User: How can a small protein grip a site that mixes exposed greasy side chains with charges and bare backbone? The target is a carboxypeptidase-like regulatory domain-containing protein from Cytophagales, and the binder is a 63-residue minibinder.

Target: MKHGFLLIFSLLTLTTYCQTGNIRGHITNSDKESDLKYVTIYLAHGDTLVKNKGAIPDSSGNFIIDDIPLGQYSLRVQQLGFRDFVLDSLTISNATILTLNLNYPPPCDKRLAKNEKPKCIGGHTDNIIPISYGLPFKRTLRKAKRGKVFLAGCIITRCDPRFYCKLHKRQLQYEN

Starting binder: MEKQKVTFAIQAKKDDKPYILFADFYIPKNEPQAIINIRQDIKEALEKNKGFKDVSVKIFEIE

Predicted structure:
Amino acid sequence: MKHGFLLIFSLLTLTTYCQTGNIRGHITNSDKESDLKYVTIYLAHGDTLVKNKGAIPDSSGNFIIDDIPLGQYSLRVQQLGFRDFVLDSLTISNATILTLNLNYPPPCDKRLAKNEKPKCIGGHTDNIIPISYGLPFKRTLRKAKRGKVFLAGCIITRCDPRFYCKLHKRQLQYEN
Amino acid sequence: MEKQKVTFAIQAKKDDKPYILFADFYIPKNEPQAIINIRQDIKEALEKNKGFKDVSVKIFEIE
């Protein structure tokens, strides 16, 4: 009875060490207006953050995420005023360390030249209207009812879309 | 234990109207997981309990 109990207890303790991975990463700051102390990095399943599996880079841009259960994740990088970076289908396997080197923030989409019109899929330029951000004034509401402007929420990044395609019902990824 | 003031900017919608909210937390400097976890807790609370949609929580300021 005593020997069997000790064997069972020892067997239970051995199974816990083989189920986690680790990330060692570096963020290179790719924009002079970005500040690494406001950058957050985290693992997620879809839109749901995995608790305690995130980091903030140090002053040199290095970060660590430890004790990650094996599986598939997305890695997300965020800062107010900049576009999100998403690395989908990140697999944590039996490897002890996964090394990531990232440039953040990502660049904005293409800027238009002064005489260039925004284009949608298929290259068309018709049915493209400006986007208005924030609380609309009465004049802006009348324009929206006439289909002359698309109403959106608050301005959240320097890269917020400026044009909407009514035909394909999508925002176009051009900045001013 | 040394703490820092972290202000979050919260962008959300309710009844198709946009909102910007701010929330302050005092968080120990050696607990970056707390900063990250609080973002999700705010999002879940607003979406589940207050009828907000599309909640985005980001660091506004660290003092």
């Amino acid at each position: 009875m005593k020997h069997g109990f000790l064997l069972i207890f020892s067997l239970l303790t051995l199974t816990t060490y083989c189920q986690t991975g680790n990330i060692r990463g570096h963020i290179t700051n790719s924009d002079k207006e970005s500040d690494l102390k406001y950058v957050t990095i985290y693992l997620a399943h879809g839109d749901t953050l995995v608790k305690n599996k995130g980091a903030i880079p140090d002053s040199s841009g290095n970060f660590i995420i430890d004790d990650i259960p094996l599986g598939q994740y997305s890695l997300r990088v965020q800062q107010l005023g900049f576009r999100d970076f998403v690395l989908d289908s990140l697999t944590i396997s039996n490897a002890t360390i996964l090394t990531l080197n990232l440039n953040y923030p990502p660049p904005c989409d293409k800027r238009l030249a002064k005489n260039e019109k925004p284009k949608c899929i298929g290259g068309h330029t018709d049915n493209i209207i400006p986007i208005s951000y924030g609380l609309p004034f009465k004049r802006t509401l009348r324009k929206a009812k006439r289909g002359k402007v698309f109403l959106a929420g608050c301005i959240i990044t320097r890269c917020d879309p400026r044009f909407y395609c009514k035909l394909h019902k999508r925002q176009l990824q051009y900045e001013n | 234990m040394e703490k820092q003031k972290v202000t979050f900017a919260i962008q959300a919608k309710k009844d198709d109207k946009p909102y910007i909210l701010f929330a302050d937390f005092y968080i120990p400097k050696n607990e970056p997981q707390a900063i990250i976890n609080i973002r999700q807790d705010i999002k879940e609370a607003l979406e589940k309990n207050k009828g907000f949609k599309d909640v985005s929580v980001k660091i506004f300021e660290i003092e």

Expert: Nonpolar patches generally need covering, while buried polar groups need partners to replace water. This binder approaches with a helix and three strands. All structures and outcomes here are predictions from modeled complexes, not measurements. Each step edits the reference, the best binder so far.

User: Is glutamine 33 to tyrosine likely to hurt binding?

Expert: Yes, it likely does. Gln33, on the binder's helix, packs against target Asn52 and Gly54 and hydrogen-bonds to the backbone of Lys53 and Gly54. Tyrosine yields no reliable pose, perhaps because a rigid ring fits poorly against this loop.

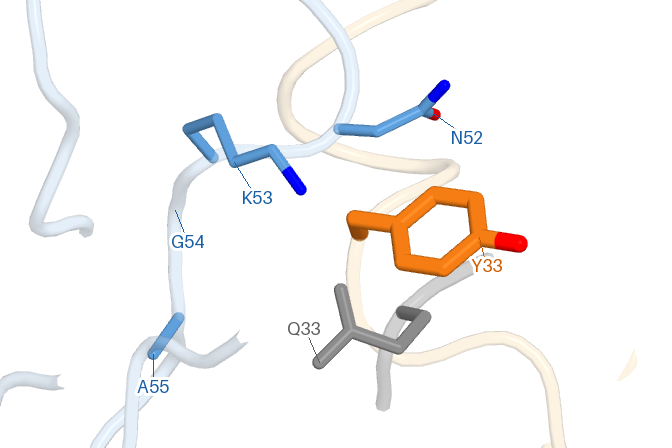
Glutamine 33 to tyrosine near target Asn52 to Ala55, with the old side chain gray, the new one orange and target residues blue. In every panel, a dashed line is a polar contact in that particular model; only those that persist from model to model count as bonds in the text.

User: Do glutamine 33 to methionine, arginine 39 to lysine and lysine 58 to phenylalanine improve binding?

Expert: Yes, predicted binding improves, making this the reference. Met33 keeps the packing without the hydrogen bonds, while helix residue Lys39 preserves arginine's bonds to target Thr40 and Gln78. On the third strand, Phe58 gives up a salt bridge to target Asp84 but spreads from Leu80 onto Gln78, Gln79 and Ile155. That broader cover may help, though no edit is isolated.

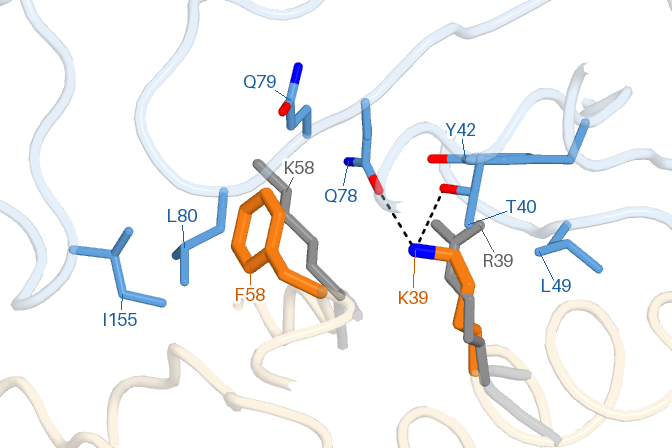
Lysine 58 to phenylalanine and arginine 39 to lysine, with target Thr40, Tyr42, Gln78, Leu80 and Ile155.

User: Where does lysine 39 to phenylalanine with isoleucine 62 to arginine stand?

Expert: Level in the predictions, so neither is kept. Phe39 trades hydrogen bonds for packing on target Tyr42, Leu49 and Gln78. Arg62, on the third strand, retains target Tyr38 and adds a bond to the Lys37 backbone. Gains and losses may cancel.

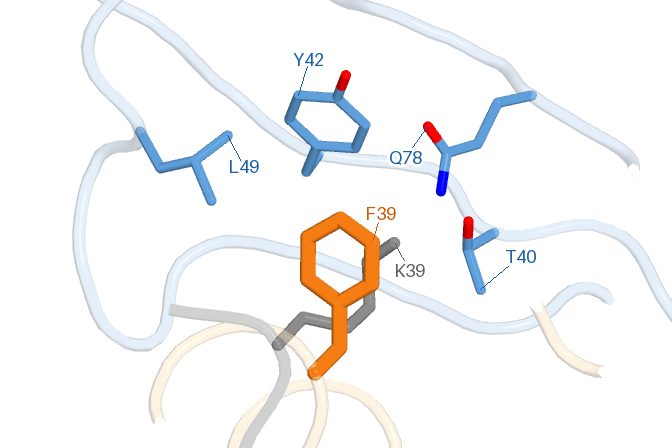
Lysine 39 to phenylalanine, with target Thr40, Tyr42, Leu49 and Gln78.

User: Would glutamine 11 to glutamate, isoleucine 36 to proline and valine 57 to leucine hurt?

Expert: Yes, they likely do. On the first strand, Glu11 loses glutamine's bond to the target's Ile155 backbone. Pro36 still packs around target Thr40, Gly54 and Ala55, but proline may strain the helix. Binder residue 57 only grazes target Gln78 either way. The blame cannot be apportioned.

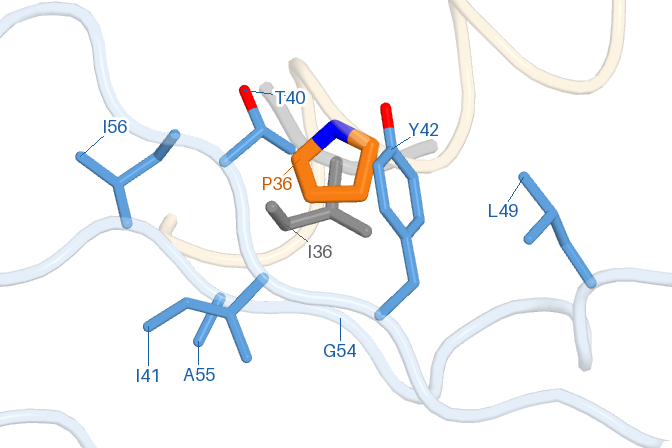
Isoleucine 36 to proline, with target Thr40, Tyr42 and Gly54 to Ile56.

User: Do asparagine 37 to aspartate, phenylalanine 58 to lysine and phenylalanine 60 to valine improve binding?

Expert: No, predicted binding falls sharply, with no dependable pose. Helix residue Asn37 hydrogen-bonds to target Asn52, and aspartate lacks its donor group. Both third-strand rings that cover target Leu80 also disappear. Any of these losses could matter.

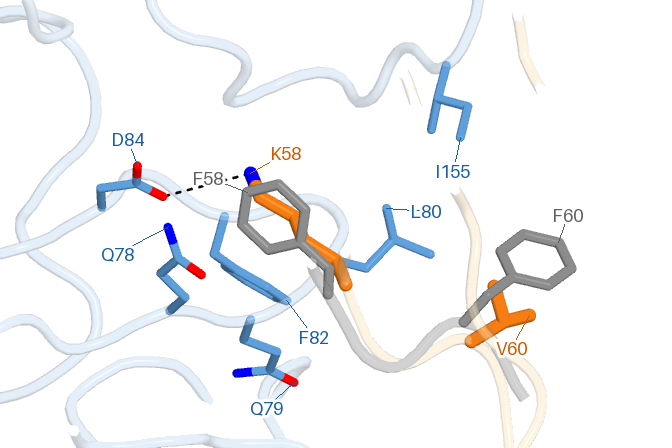
Phenylalanine 58 to lysine and phenylalanine 60 to valine, with target Gln78, Gln79, Leu80 and Ile155.

User: Where does lysine 13 to tyrosine stand?

Expert: Level with the reference, as modeled. Lys13, on the first strand, merely brushes target Leu151. Tyrosine packs there and bonds to the backbone from Leu151 to Gly153, yet the extra contacts bring no evident benefit. Lysine stays.

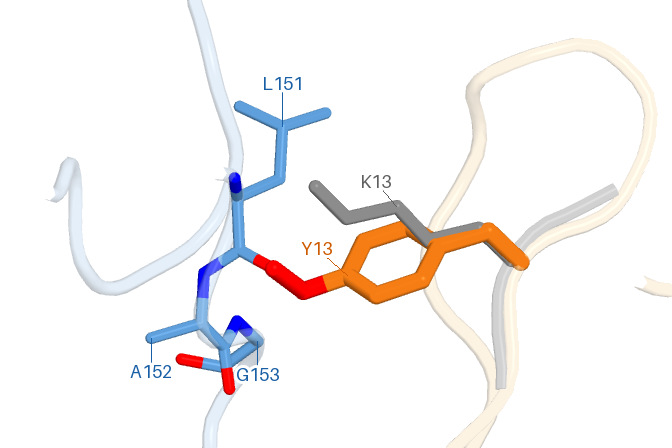
Lysine 13 to tyrosine near target Leu151 to Gly153, with the old binder overlaid on the new pose.

User: Would alanine 9 to phenylalanine, isoleucine 35 to tyrosine and isoleucine 36 to leucine hurt?

Expert: Yes, likely severely, and no convincing pose emerges. First-strand Ala9 lies near target Leu80. On the helix, Ile35 rests on target Ile56, and Ile36 on Thr40, Leu49, Gly54 and Ala55. Two added rings and a shifted branch may spoil the fit, despite remaining largely nonpolar.

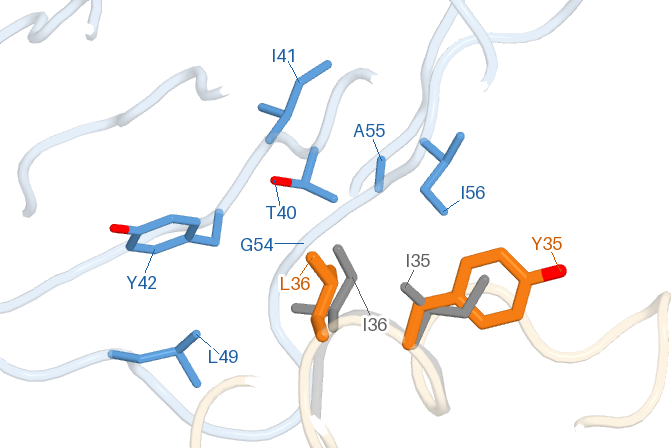
Isoleucine 36 to leucine and isoleucine 35 to tyrosine, with target Thr40, Leu49 and Gly54 to Ile56.

User: Do glutamine 11 to alanine and glutamine 40 to leucine improve binding?

Expert: Yes, predicted binding improves, and both enter the reference. Ala11 gives up contact with target Ile155. On the helix, Leu40 replaces a backbone bond to target Leu49 with packing on Leu49 and Lys51, and binder Lys43 now meets Leu49 too. Leucine plausibly suits these hydrocarbon surfaces, but the edits are not separated.

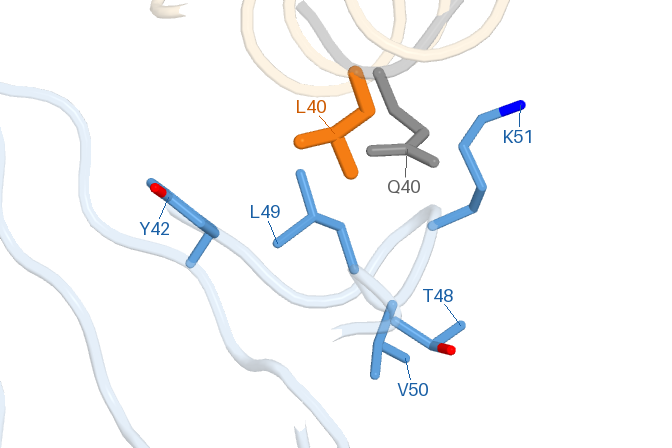
Glutamine 40 to leucine, with target Tyr42, Leu49 and Lys51.

User: Where does lysine 13 to arginine stand?

Expert: Predicted to be level, so it is dropped. Lysine skims target Gly153 and arginine skims Ala152, preserving both the charge and the loose contact.

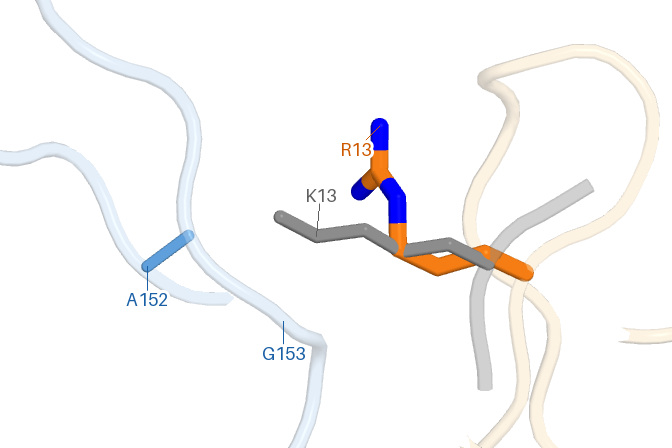
Lysine 13 to arginine, with target Ala152 and Gly153.

User: Would isoleucine 59 to lysine hurt?

Expert: Yes, the predicted loss is large, with no reliable pose. Ile59 packs from the third strand onto target Tyr38 and Thr40. Lysine probably puts a charge where close nonpolar packing is needed.

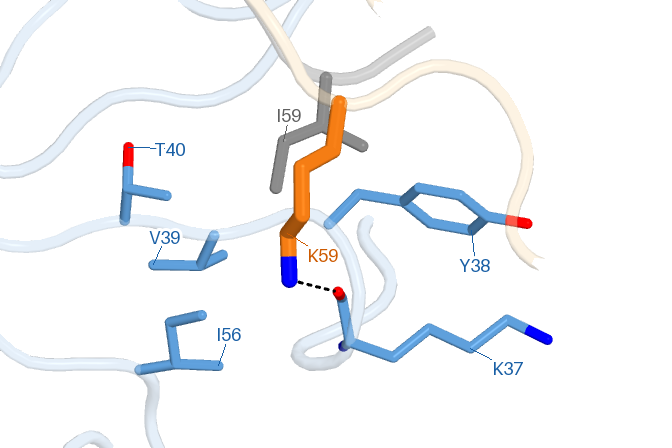
Isoleucine 59 to lysine, with target Tyr38, Thr40 and Ile56.

User: Do isoleucine 36 to arginine, lysine 43 to tyrosine and phenylalanine 60 to methionine improve binding?

Expert: No, predicted binding declines steeply and the pose becomes uncertain. Three packing sites change together: Ile36 against target Thr40, Gly54 and Ala55, Lys43 against Leu49, and Phe60 against Leu80. This step alone identifies no culprit.

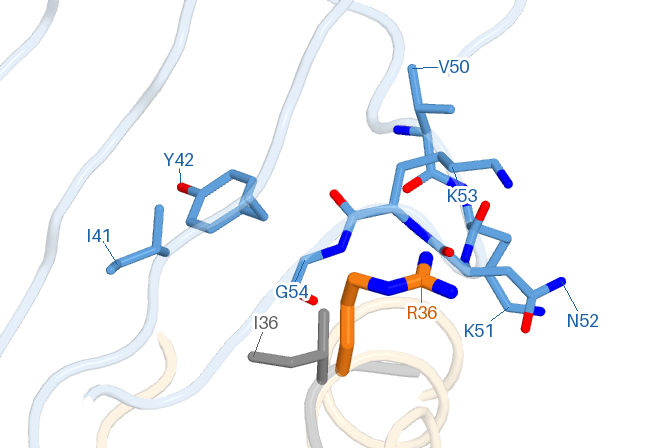
Isoleucine 36 to arginine near target Tyr42 and Val50 to Gly54, with the variant overlaid on the earlier design's pose.

User: Where does isoleucine 62 to asparagine stand?

Expert: Behind the reference in the predictions. Ile62 packs on target Tyr38, whereas asparagine hardly reaches it or Lys37. Since arginine also keeps that packing, the ring seems to want enough hydrocarbon beside it.

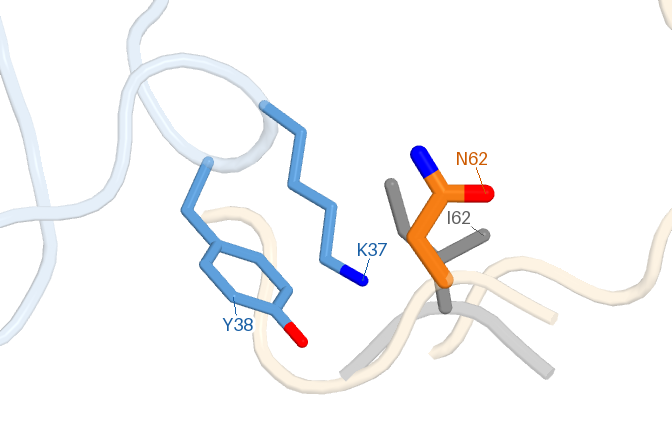
Isoleucine 62 to asparagine, with target Lys37 and Tyr38.

User: Would proline 18 to tryptophan, methionine 33 to arginine and glutamate 61 to threonine hurt?

Expert: Yes, likely by a wide margin. On the second strand, residue 18 shifts from target Cys154 to Gly153. Arg33 largely loses methionine's packing on target Asn52 and Gly54, a possible but unisolated cause. Binder residue 61 stays marginal beside target Tyr38.

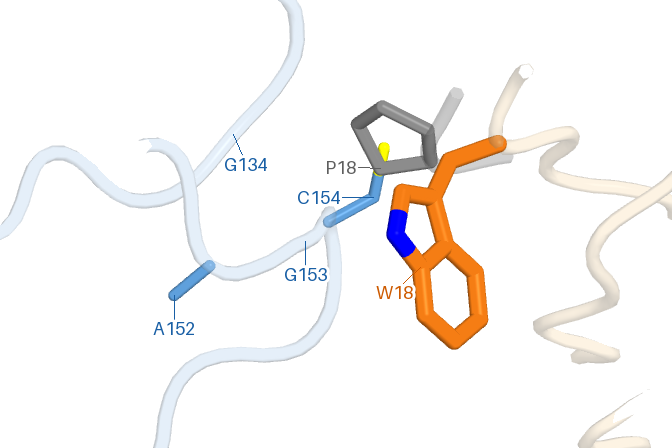
Proline 18 to tryptophan, with target Gly134 and Ala152 to Cys154.

User: Does isoleucine 59 to valine improve binding?

Expert: No, predicted binding declines. Valine keeps target Tyr38 but loses Thr40. It is only one carbon smaller, suggesting that reach matters here as well as nonpolar character.

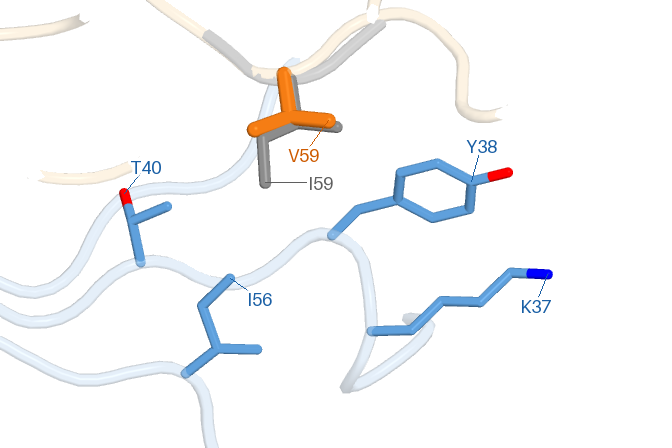
Isoleucine 59 to valine, with target Tyr38, Thr40 and Ile56.

User: Where does proline 18 to methionine stand?

Expert: Level, as computed, so proline stays. Packing moves from target Cys154 to Ile156. Elsewhere, target Lys51 gains a salt bridge with binder Glu44 and loses contact with binder Asn37, in what looks like an even exchange.

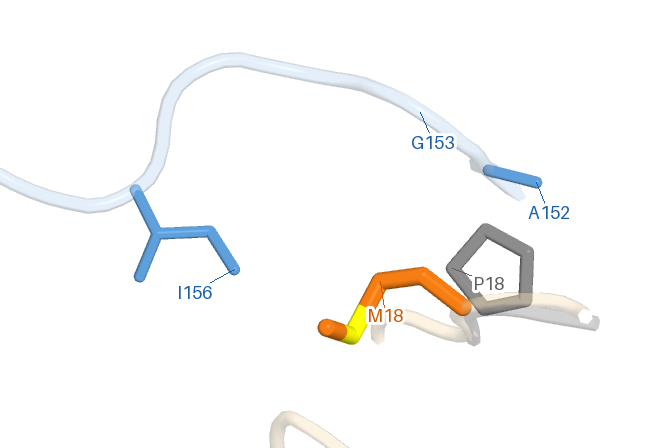
Proline 18 to methionine near target Ala152, Gly153 and Ile156, with the old binder overlaid on the new pose.

User: Would isoleucine 36 to arginine hurt on its own?

Expert: Yes, likely severely, leaving no trustworthy pose. Isoleucine nestles against target Thr40, Gly54 and Ala55, where a long, charged side chain probably cannot fit. This edit could by itself account for the earlier loss alongside Tyr43 and Met60.

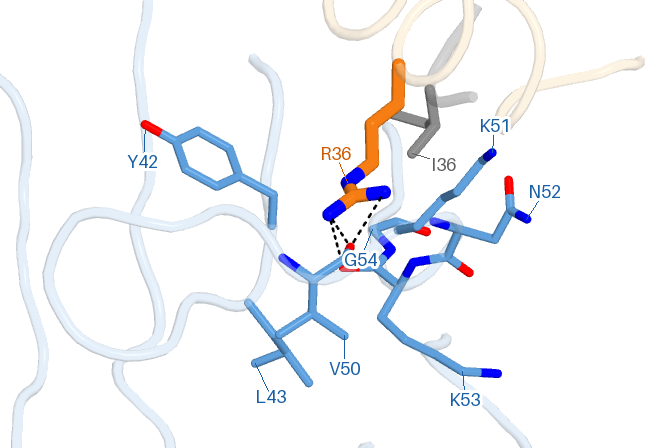
Isoleucine 36 to arginine, with target Tyr42, Leu43 and Val50 to Gly54.

User: Does tyrosine 19 to isoleucine improve binding?

Expert: Yes, predicted binding improves, and this becomes the reference. Both side chains, on the second strand, only graze target Cys154. Binder Glu44 pairs with target Lys51, but that also happens with Met18 without benefit, so the contacts leave the gain unexplained.

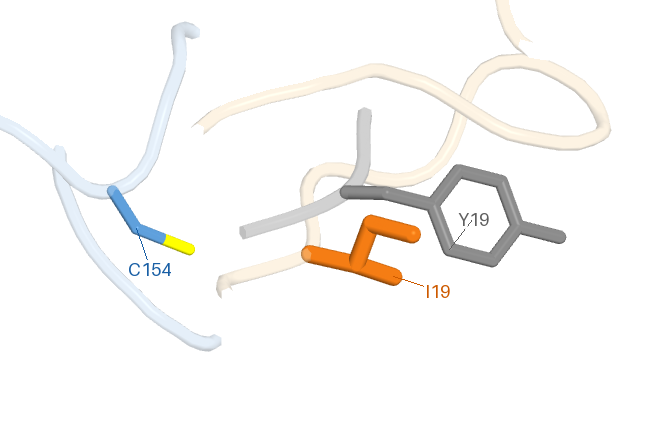
Tyrosine 19 to isoleucine, with target Cys154.

User: Where does lysine 13 to arginine stand against this reference?

Expert: Again predicted to be level, and not kept. Either side chain makes only glancing contact with target Phe150 and Leu151.

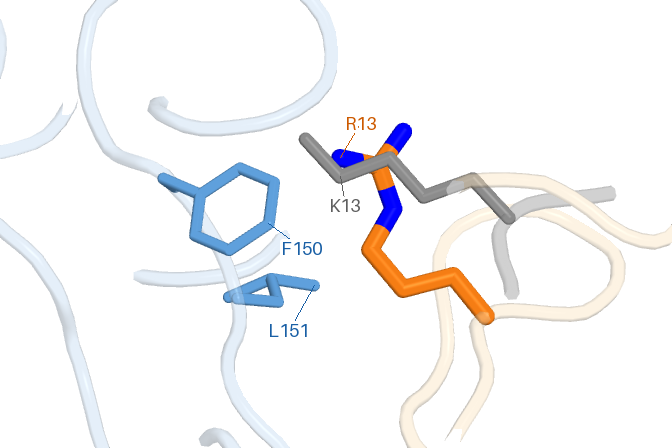
Lysine 13 to arginine, with target Phe150 and Leu151.

User: Would isoleucine 20 to aspartate hurt?

Expert: No, it should actually help, and it is kept. Ile20, on the second strand, scarcely meets target Cys154 and Ile155. Aspartate packs along Gly153 to Ile155 and hydrogen-bonds to the Cys154 backbone, while binder Lys13 settles onto target Leu151. A short polar group seems to suit this exposed backbone.

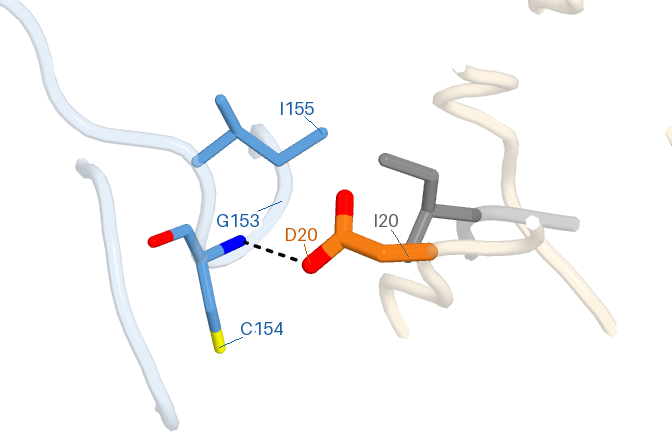
Isoleucine 20 to aspartate, with target Gly153, Cys154 and Ile155.

User: Which design comes out best, and what does this target want?

Expert: The Asp20 design, which also carries Ala11, Ile19, Met33, Lys39, Leu40 and Phe58. It has a confidently modeled interface and is predicted to bind far better than the start.

Final binder: MEKQKVTFAIAAKKDDKPIDLFADFYIPKNEPMAIINIKLDIKEALEKNKGFKDVSVFIFEIE

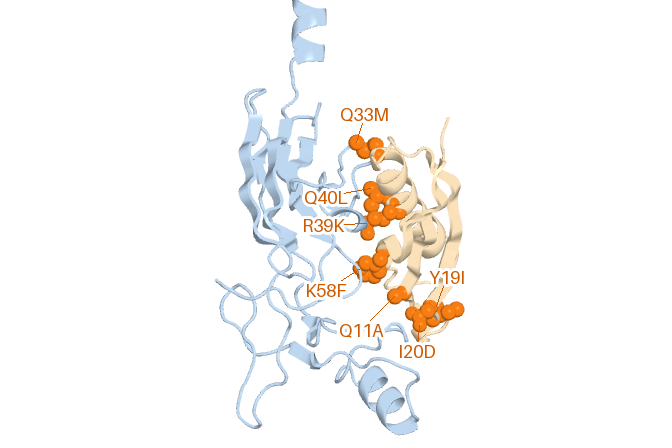
The final complex, with the target pale blue, the binder pale orange and side chains that differ from the start as orange spheres.

The predictions favor well-fitted nonpolar side chains: Ile36 against target Thr40 and Gly54 to Ile56, Ile59 spanning target Tyr38 and Thr40, and Ile62 on that same tyrosine. With support only from combined edits, they also favor Phe58 and Phe60 over target Leu80, Leu40 on target Leu49, and flexible Met33 along the target's Asn52 loop.

Among polar contacts, they favor Asp20 at the target's Cys154 backbone. The best design also pairs Asn37 with target Asn52, Lys39 with target Gln78, and Asp41 and Glu44 with target Lys51, though these are not tested singly. Binder position 13 is tolerant, and isoleucine beats tyrosine at 19 for unclear reasons. The predictions argue against positive charge at binder positions 36 and 59, a shorter side chain at 59, asparagine at 62 and tyrosine at 33.